The target, a secretion system C-terminal sorting domain-containing protein from unclassified Ignavibacteria (possibly just one domain of it): MNNLVPSEFYLGQNYPNPFKEKTTIKYCVAYKTKVQITVYNSEGKEIEKLVDEEKNPGTYEVEFQSAVGSRQLAKGNYFYRLEAGSYSSEKKMQIIK

The starting nanobody: QVQLQESGGGLVQAGGSLRLSCKASGIILSDYFVTWYRQAPGKERELVALIGPGGDTNTVDSVKGRFTISRDNVQNTVYLEMNNLKPEDTAVYYCNADRGPRSADYWGQGTQVTVSS

Predicted starting complex, target first:
């Protein structure tokens, strides 16, 4: 039996953490709404929007990569934030080389 | 004025256990990302375990199943419970607290853990 319709919003801690190249972020959407998941560096600069769209209720995963195309992120601490309606949550992750 | 004080380190035989404490004053740790790092001589400091303001935890794979991070909000203290210690766990362990991007971070002075074979 698969519990794909959660009763609450949730932002998971990324795995693996720390990571070199790729990490996966799990999250839950309780109601249909616009969902944003945004990655920031330690200085608060936006690096990437991983999710920026309306989502139906459910449980999801999204991948984050330290290198995309010609861009390669420095090792160090990064943060990601889920915003959906009035819900927000923030997690910390670390890129290593 | 902000202080993080680590304690609980020491000498222990392989297979033994220790519990490290990081007690804070001047800040409320439940508002912070609190991270245990360790650094062995000649090596880079590495993340060991992390607890976020919401209570979610992360431990690195090399210590998964052996180390547990936790927080006591009443005592304003974060713990690292270390079981089945190995000589490769020998290091100075540091507690770090930060609030997220743009925040100042705080460090303790470190506590030595030495695991003899």
């Amino acid at each position: 039996m698969n519990n794909l319709v959660p009763s609450e919003f949730y932002l998971g801690q990324n795995y693996p953490n720390p990571f070199k190249e790729k990490t996966t972020i799990k999250y839950c959407v309780a109601y249909k709404t616009k969902v944003q998941i945004t990655v920031y560096n330690s200085e608060g600069k936006e690096i990437e929007k991983l999710v920026d769209e309306e989502k139906n209720p459910g449980t999801y995963e999204v991948e984050f990569q330290s290198a995309v195309g010609s861009r390669q992120l420095a090792k160090g601490n990064y943060f990601y934030r889920l915003e959906a309606g009035s819900y927000s949550s923030e997690k910390k992750m670390q890129i290593i080389k | 004025q902000v202080q993080l004080q680590e304690s609980g380190g020491g000498l222990v035989q392989a297979g033994g256990s220790l519990r490290l404490s990081c007690k804070a004053s001047g800040i409320i740790l439940s508002d912070y990302f609190v991270t245990w790092y360790r650094q062995a001589p000649g090596k880079e400091r590495e993340l060991v375990a992390l607890i976020g303001p919401g209570g979610d935890t992360n431990t690195v794979d090399s210590v998964k199943g052996r180390f547990t991070i936790s927080r006591d909000n009443v005592q304003n203290t974060v713990y690292l419970e270390m079981n089945n210690l190995k000589p490769e766990d020998t290091a100075v362990y540091y507690c770090n607290a930060d609030r997220g991007p743009r925040s100042a971070d705080y460090w303790g002075q470190g506590t030595q853990v030495t695991v003899s074979s």

The site spans the target's strand residues N77, F79, E90, K91, K92 and Q94, plus loops carrying L11, Q13, Y15, N17, P18, N41 to G44, and K75. The nanobody meets it with all three CDR loops and some framework, including its E44, L47 and D61. Numbering runs sequentially along each chain, without an antibody scheme.

All structures and binding effects here are computed rather than measured, so they may be mistaken. Each mutant is made from, and compared with, the best nanobody so far, called the baseline.

What does P101L/R102L/A104L do to CDR3? P101 rests on the target's G44 and F79, R102 lies along target residues S42 to G44, and A104 has no steady partner. The mutant comes out behind in the prediction, with no reliable pose. Replacing proline may loosen the loop, but the edits can't be separated.

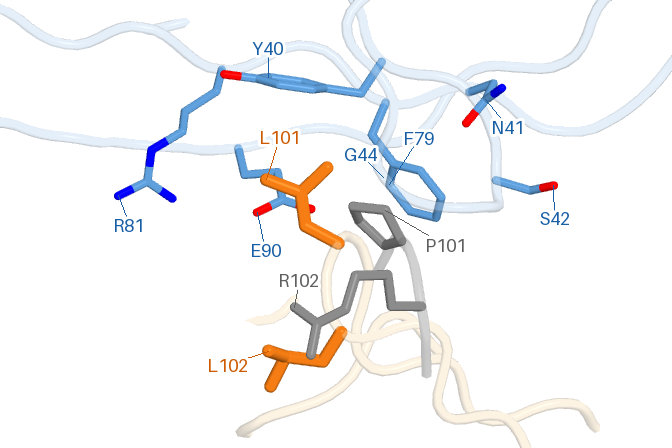
P101L/R102L near the target's S42, G44 and F79, with old side chains gray, new ones orange and target residues blue. The close-ups each come from a single predicted structure, whose polar contacts are dashed; the text goes by what most predictions agree on, which may be fewer bonds.

How about N58H in CDR2? The asparagine sits against the target's Q13 and hydrogen-bonds to its N17. Histidine comes out far behind in the prediction, and the complex is uncertain. Its ring probably fits this polar loop less well than a compact amide.

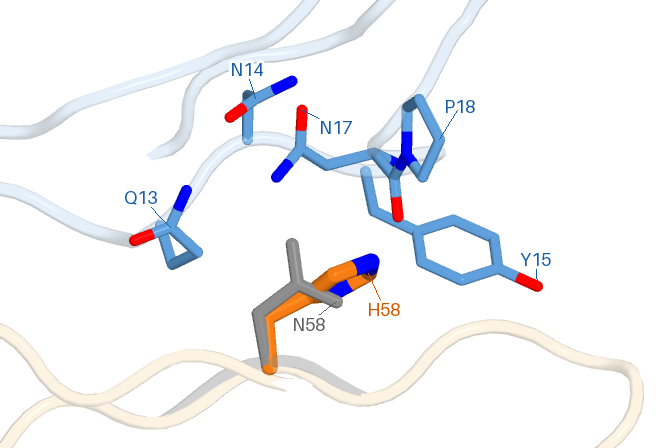
N58H overlaid on the baseline pose, beside the target's Q13 and N17.

What happens with F33L/T57R/N58D? F33 in CDR1 covers the target's F79 and E90 to K92, T57 has no lasting contact, and N58 bonds to the target's N17. The prediction puts this mutant far behind and cannot place it confidently. Losing the aromatic surface or the amide's hydrogen-bond donor could each contribute.

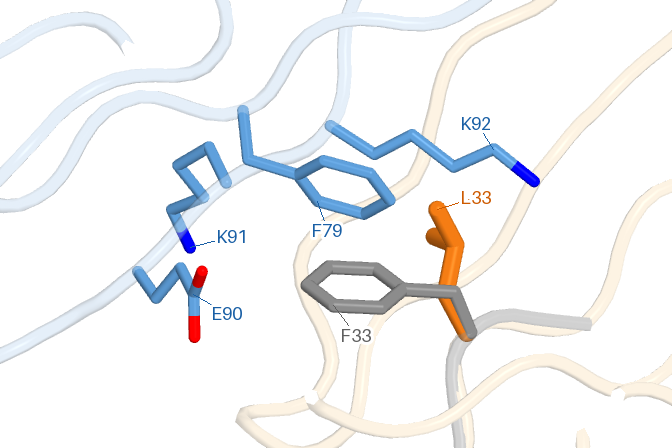
F33L on the baseline pose, with the target's F79, E90, K91 and K92.

Where does D56T land? This CDR2 aspartate forms a salt bridge with the target's K91. Threonine comes out far behind in the prediction, without a dependable pose. The lost charge is one suspect, and threonine's branching next to the backbone is another.

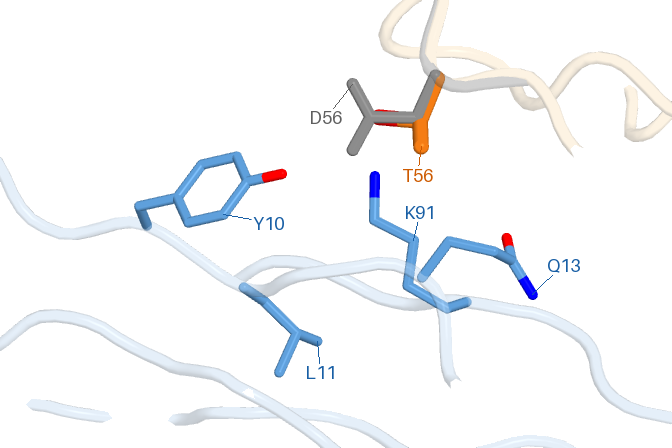
D56T overlaid on the baseline pose, near the target's L11, Q13 and K91.

What about T35W in CDR1? The threonine only grazes the target's K92. This mutant falls far behind in the prediction, and no clear complex emerges. There may simply be too little room for tryptophan.

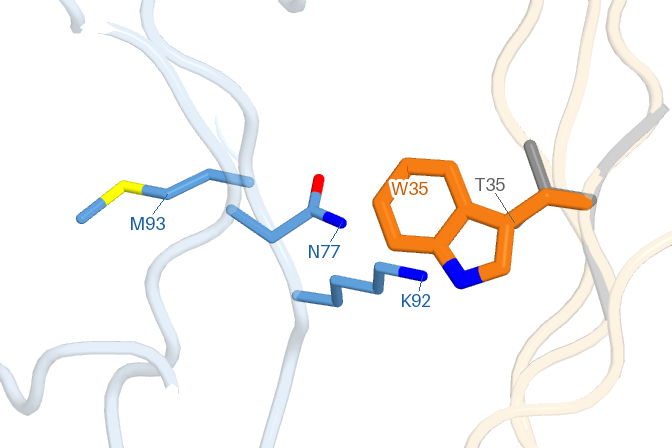
T35W on the baseline pose, beside the target's N77, K92 and M93.

How does D98I fare? The aspartate, in CDR3, makes a salt bridge with the target's K92. Isoleucine comes out ahead in the prediction and joins the baseline. It leans on the target's F79, while that lysine finds new hydrogen bonds with the nanobody's T35 and Y37. The likely benefit is a hydrophobic contact gained without leaving the lysine short of polar partners.

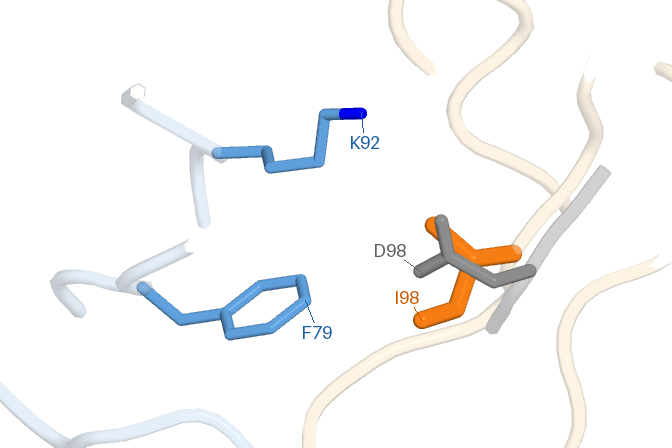
D98I with the target's F79 and K92.

What comes of L50F/D56G/P101L? L50 in CDR2 brushes the target's Q13, N17 and K92, while D56 pairs with the target's K91 and P101 rests on its F79. The trio comes out far behind in the prediction. With no trustworthy pose, crowding at position 50 and altered loop shapes are only guesses.

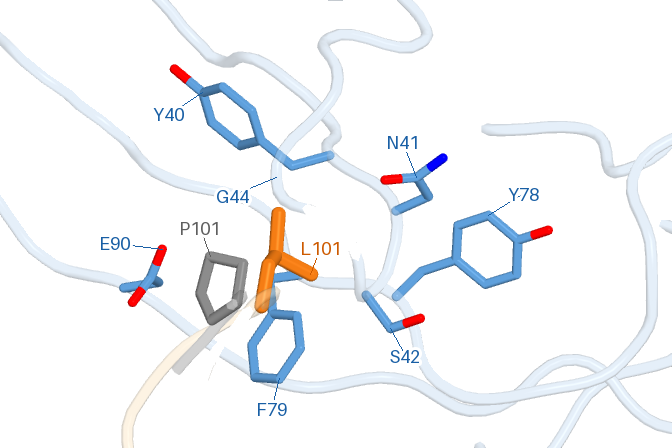
P101L overlaid on the baseline pose, near the target's G44 and F79.

And N96V, at the base of CDR3? The asparagine makes only glancing contact with the target's K92. In the prediction, valine ends up far behind, its placement uncertain. So faint a contact doesn't explain so large a loss.

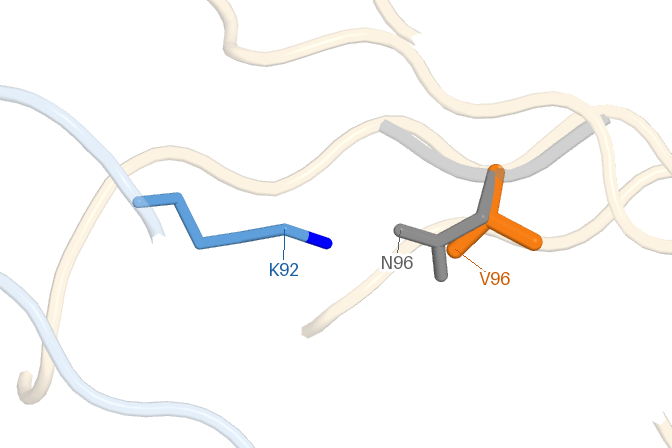
N96V on the baseline pose, next to the target's K92.

What does L50M/T57I/R102W bring? L50 skims the target's Q13, N17 and K92, and T57 has no steady partner. R102 lies against the target's E43 and G44 and bonds backbone to backbone with its S42. This mutant comes out ahead in the prediction, and all three edits carry forward.

M50 and I98 now press against the target's K92, which loses its hydrogen bonds to the nanobody's T35 and Y37. W102 keeps arginine's contacts and adds a hydrogen bond to the target's E43 backbone, while I57 finds no lasting contact. Packing around the lysine's hydrocarbon stem may help, though no edit is tested alone here.

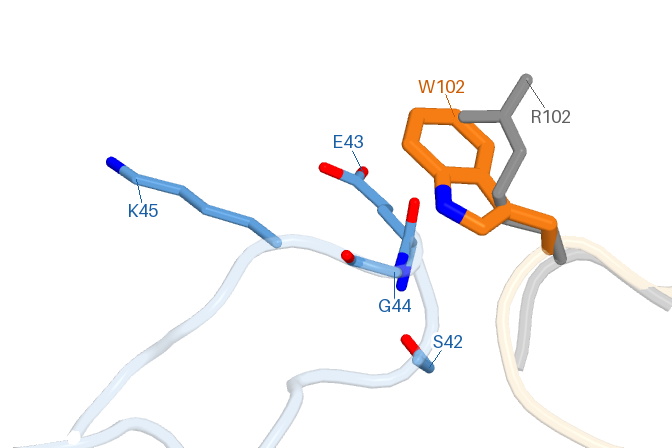
R102W beside the target's S42, E43 and G44.

How does D56E/G100V/P101N compare? D56 pairs with the target's K91, G100 in CDR3 grazes target residues F79 and E90, and P101 sits on that same phenylalanine. The prediction leaves this mutant far behind, with no settled pose. Glycine and proline have unusual backbone preferences, so replacing both may reshape CDR3.

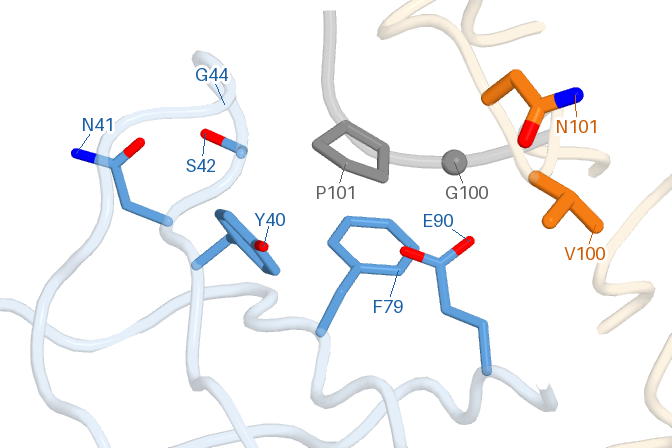
G100V/P101N overlaid on the baseline pose, near the target's G44, F79 and E90.

What about G100P on its own? The glycine lies just within reach of the target's F79 and E90. Proline comes out far behind in the prediction, and the nanobody cannot be placed reliably. The loop may need glycine's flexibility or its small size.

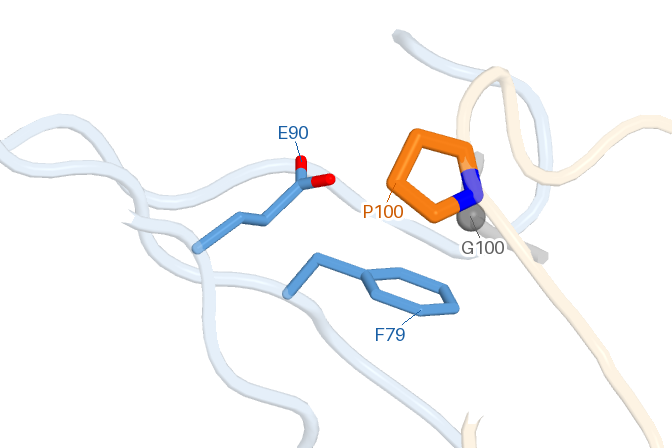
G100P on the baseline pose, with the target's F79 and E90.

Where does F33Y/R99Y/G100T end up? F33 covers the target's F79 and E90 to K92, G100 skims the same patch, and R99 has no regular contact. Far behind in the prediction is the answer, with an uncertain complex. Losing G100 is again a plausible cause, though either tyrosine could add to it.

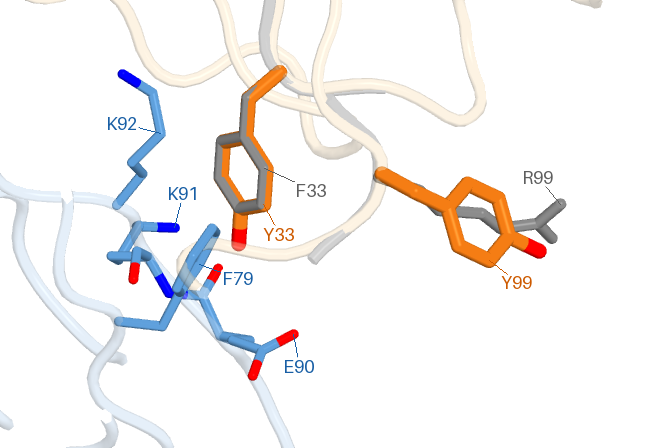
F33Y/R99Y overlaid on the baseline pose, by the target's F79, E90, K91 and K92.

What does N58R do? Here N58 touches the target's Q13 and hydrogen-bonds to both the backbone and side chain of its N17. Arginine comes out far behind in the prediction and yields no convincing pose. It is probably too long to reproduce that close pairing.

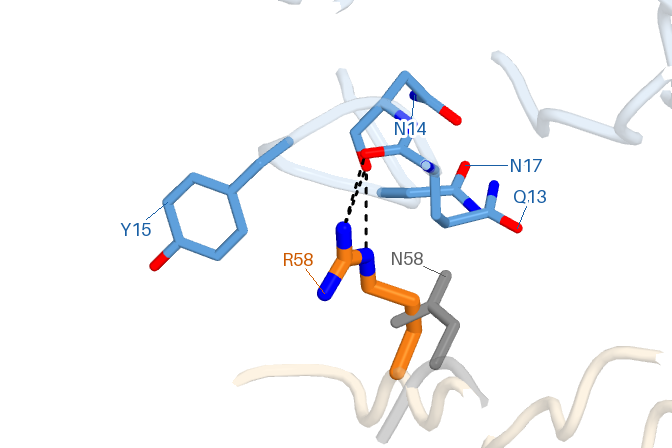
N58R near the target's Q13, Y15 and N17.

How about D56S? The aspartate both lies against the target's K91 and pairs with its charge. Serine comes out about level in the prediction, so the baseline keeps D56. S56 still touches the lysine, suggesting that the salt bridge is dispensable here. Shape may therefore explain D56T better than charge does, although that edit was made on an earlier baseline.

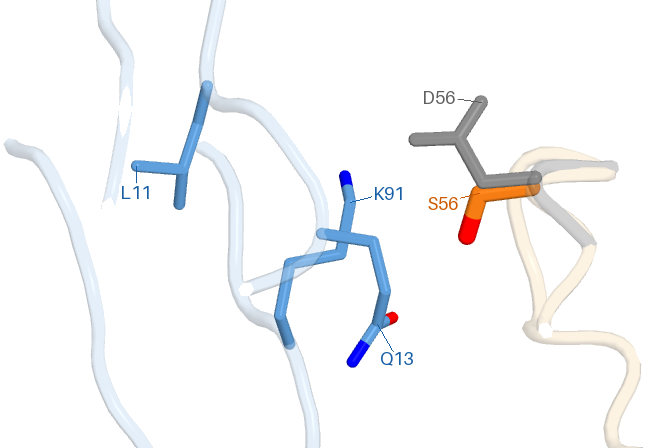
D56S with the target's L11, Q13 and K91.

What happens with the reversal W102R? The tryptophan lies on the target's E43 and G44 and hydrogen-bonds to the target backbone at S42 and E43. Arginine comes out ahead in the prediction and enters the baseline. Its contacts are the same, so they don't explain the gain, though a positive charge may suit the nearby glutamate. This also suggests that the earlier triple owed its advantage to L50M, T57I or both.

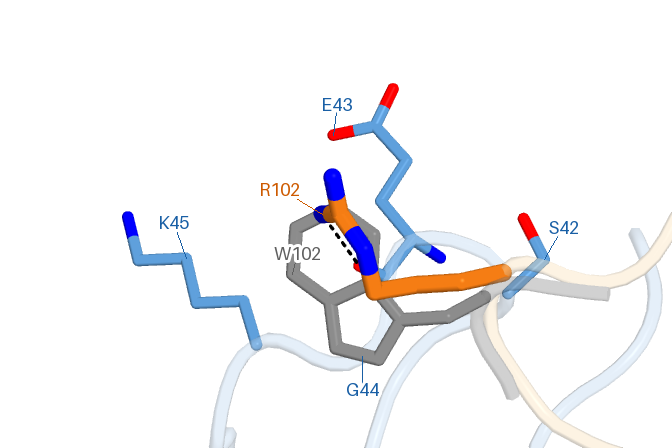
W102R beside the target's S42, E43 and G44.

How does N58Y fare? The asparagine rests on the target's Q13 and bonds to the backbone and side chain of its N17. Tyrosine lands far behind in the prediction. It still touches both residues and keeps the bond to the backbone, but loses the one to the side chain, which hints that the amide's precise geometry matters.

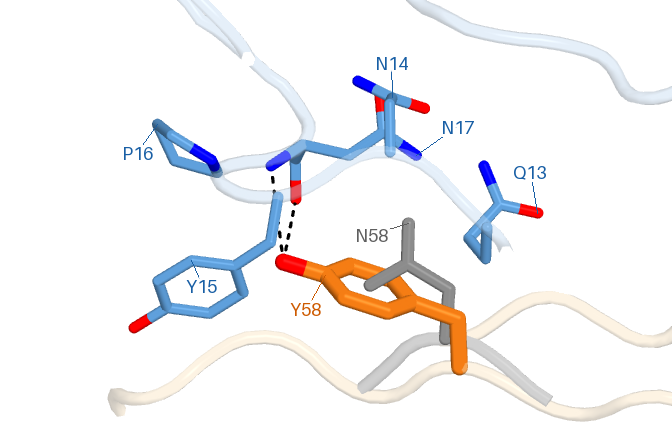
N58Y against the target's loop from Q13 to N17.

What comes of M50E/I98F/R102Q? M50 and I98 flank the target's K92, I98 also meets the target's F79, and R102 follows target residues S42 to G44. The prediction places this mutant far behind, without a reliable pose. Burying a glutamate, adding a bulky ring or losing arginine's charge could each be responsible.

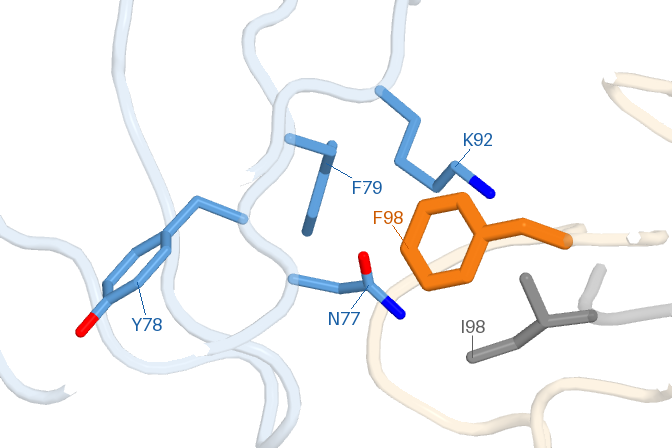
I98F near the target's N77, F79 and K92.

And M50Q/N58S/I98E? M50 and I98 provide nonpolar contact with the target's K92, I98 also with its F79, and N58 holds the target's Q13 and N17. This mutant comes out far behind in the prediction.

Q50 hydrogen-bonds to the backbone of the target's K92, E98 forms a salt bridge with that lysine, and D56 gains a bond to the target's Q13 backbone. But S58, while still bonded to the target's N17, loses that residue's backbone and the contact with Q13, and the nanobody's D61 lets go of the target's Y15. The new polar contacts apparently fail to offset the losses.

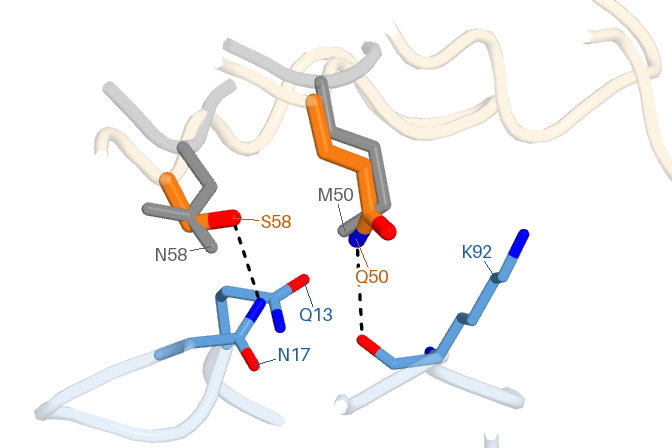
M50Q/N58S with the target's Q13, N17 and K92.

What does S30R/P101L/R102L change? S30 in CDR1 has no steady partner, P101 rests on the target's G44 and F79, and R102 bonds to the target backbone at S42 and E43. The mutant comes out behind in the prediction. R30 finds no lasting contact, while L101 additionally reaches the target's Y40 and bonds through its own backbone to the target's E90. L102 keeps only the target's G44, so the hydrogen bonds lost along that loop are a likely cost.

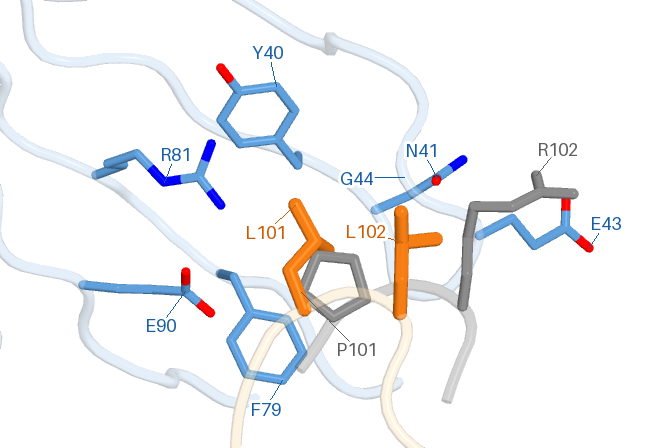
P101L/R102L near the target's Y40, G44, F79 and E90.

The best design overall carries L50M/T57I/D98I and comes out far ahead of the start in the prediction, with a confidently modelled interface: QVQLQESGGGLVQAGGSLRLSCKASGIILSDYFVTWYRQAPGKERELVAMIGPGGDINTVDSVKGRFTISRDNVQNTVYLEMNNLKPEDTAVYYCNAIRGPRSADYWGQGTQVTVSS

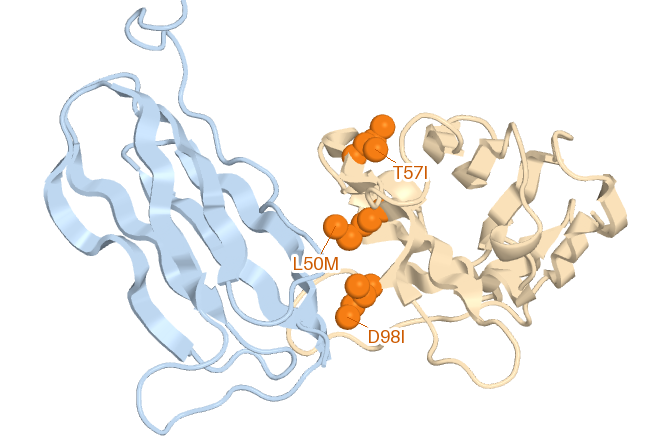
The final complex, with the target pale blue, the nanobody pale orange and side chains changed from the start as orange spheres.

For this target, the predictions favor a hydrophobic center: the nanobody's F33 and I98 against the target's F79 and K92, with M50 also meeting that lysine. Isoleucine at 98 has the most direct support, beating an aspartate that makes a salt bridge. The contributions of M50 and I57 remain unseparated.

Around that center, they favor precise polar contacts. The nanobody's N58 pairs with the target's N17, and R102, preferred over tryptophan, follows the target's S42 to G44 loop beside the nanobody's P101. Position 56 accepts aspartate or serine against the target's K91. In the framework, Y37, E44, L47 and D61 meet the target's Q94, K75, P18 and Y15 respectively, though no edit tests them.

The predictions disfavor larger side chains at the nanobody's position 58, along with T35W, D56T and N96V. Every mutant that replaces F33, G100 or P101 also falls behind, though only G100P is tested alone. Even residues that hardly reach the target can be costly to change.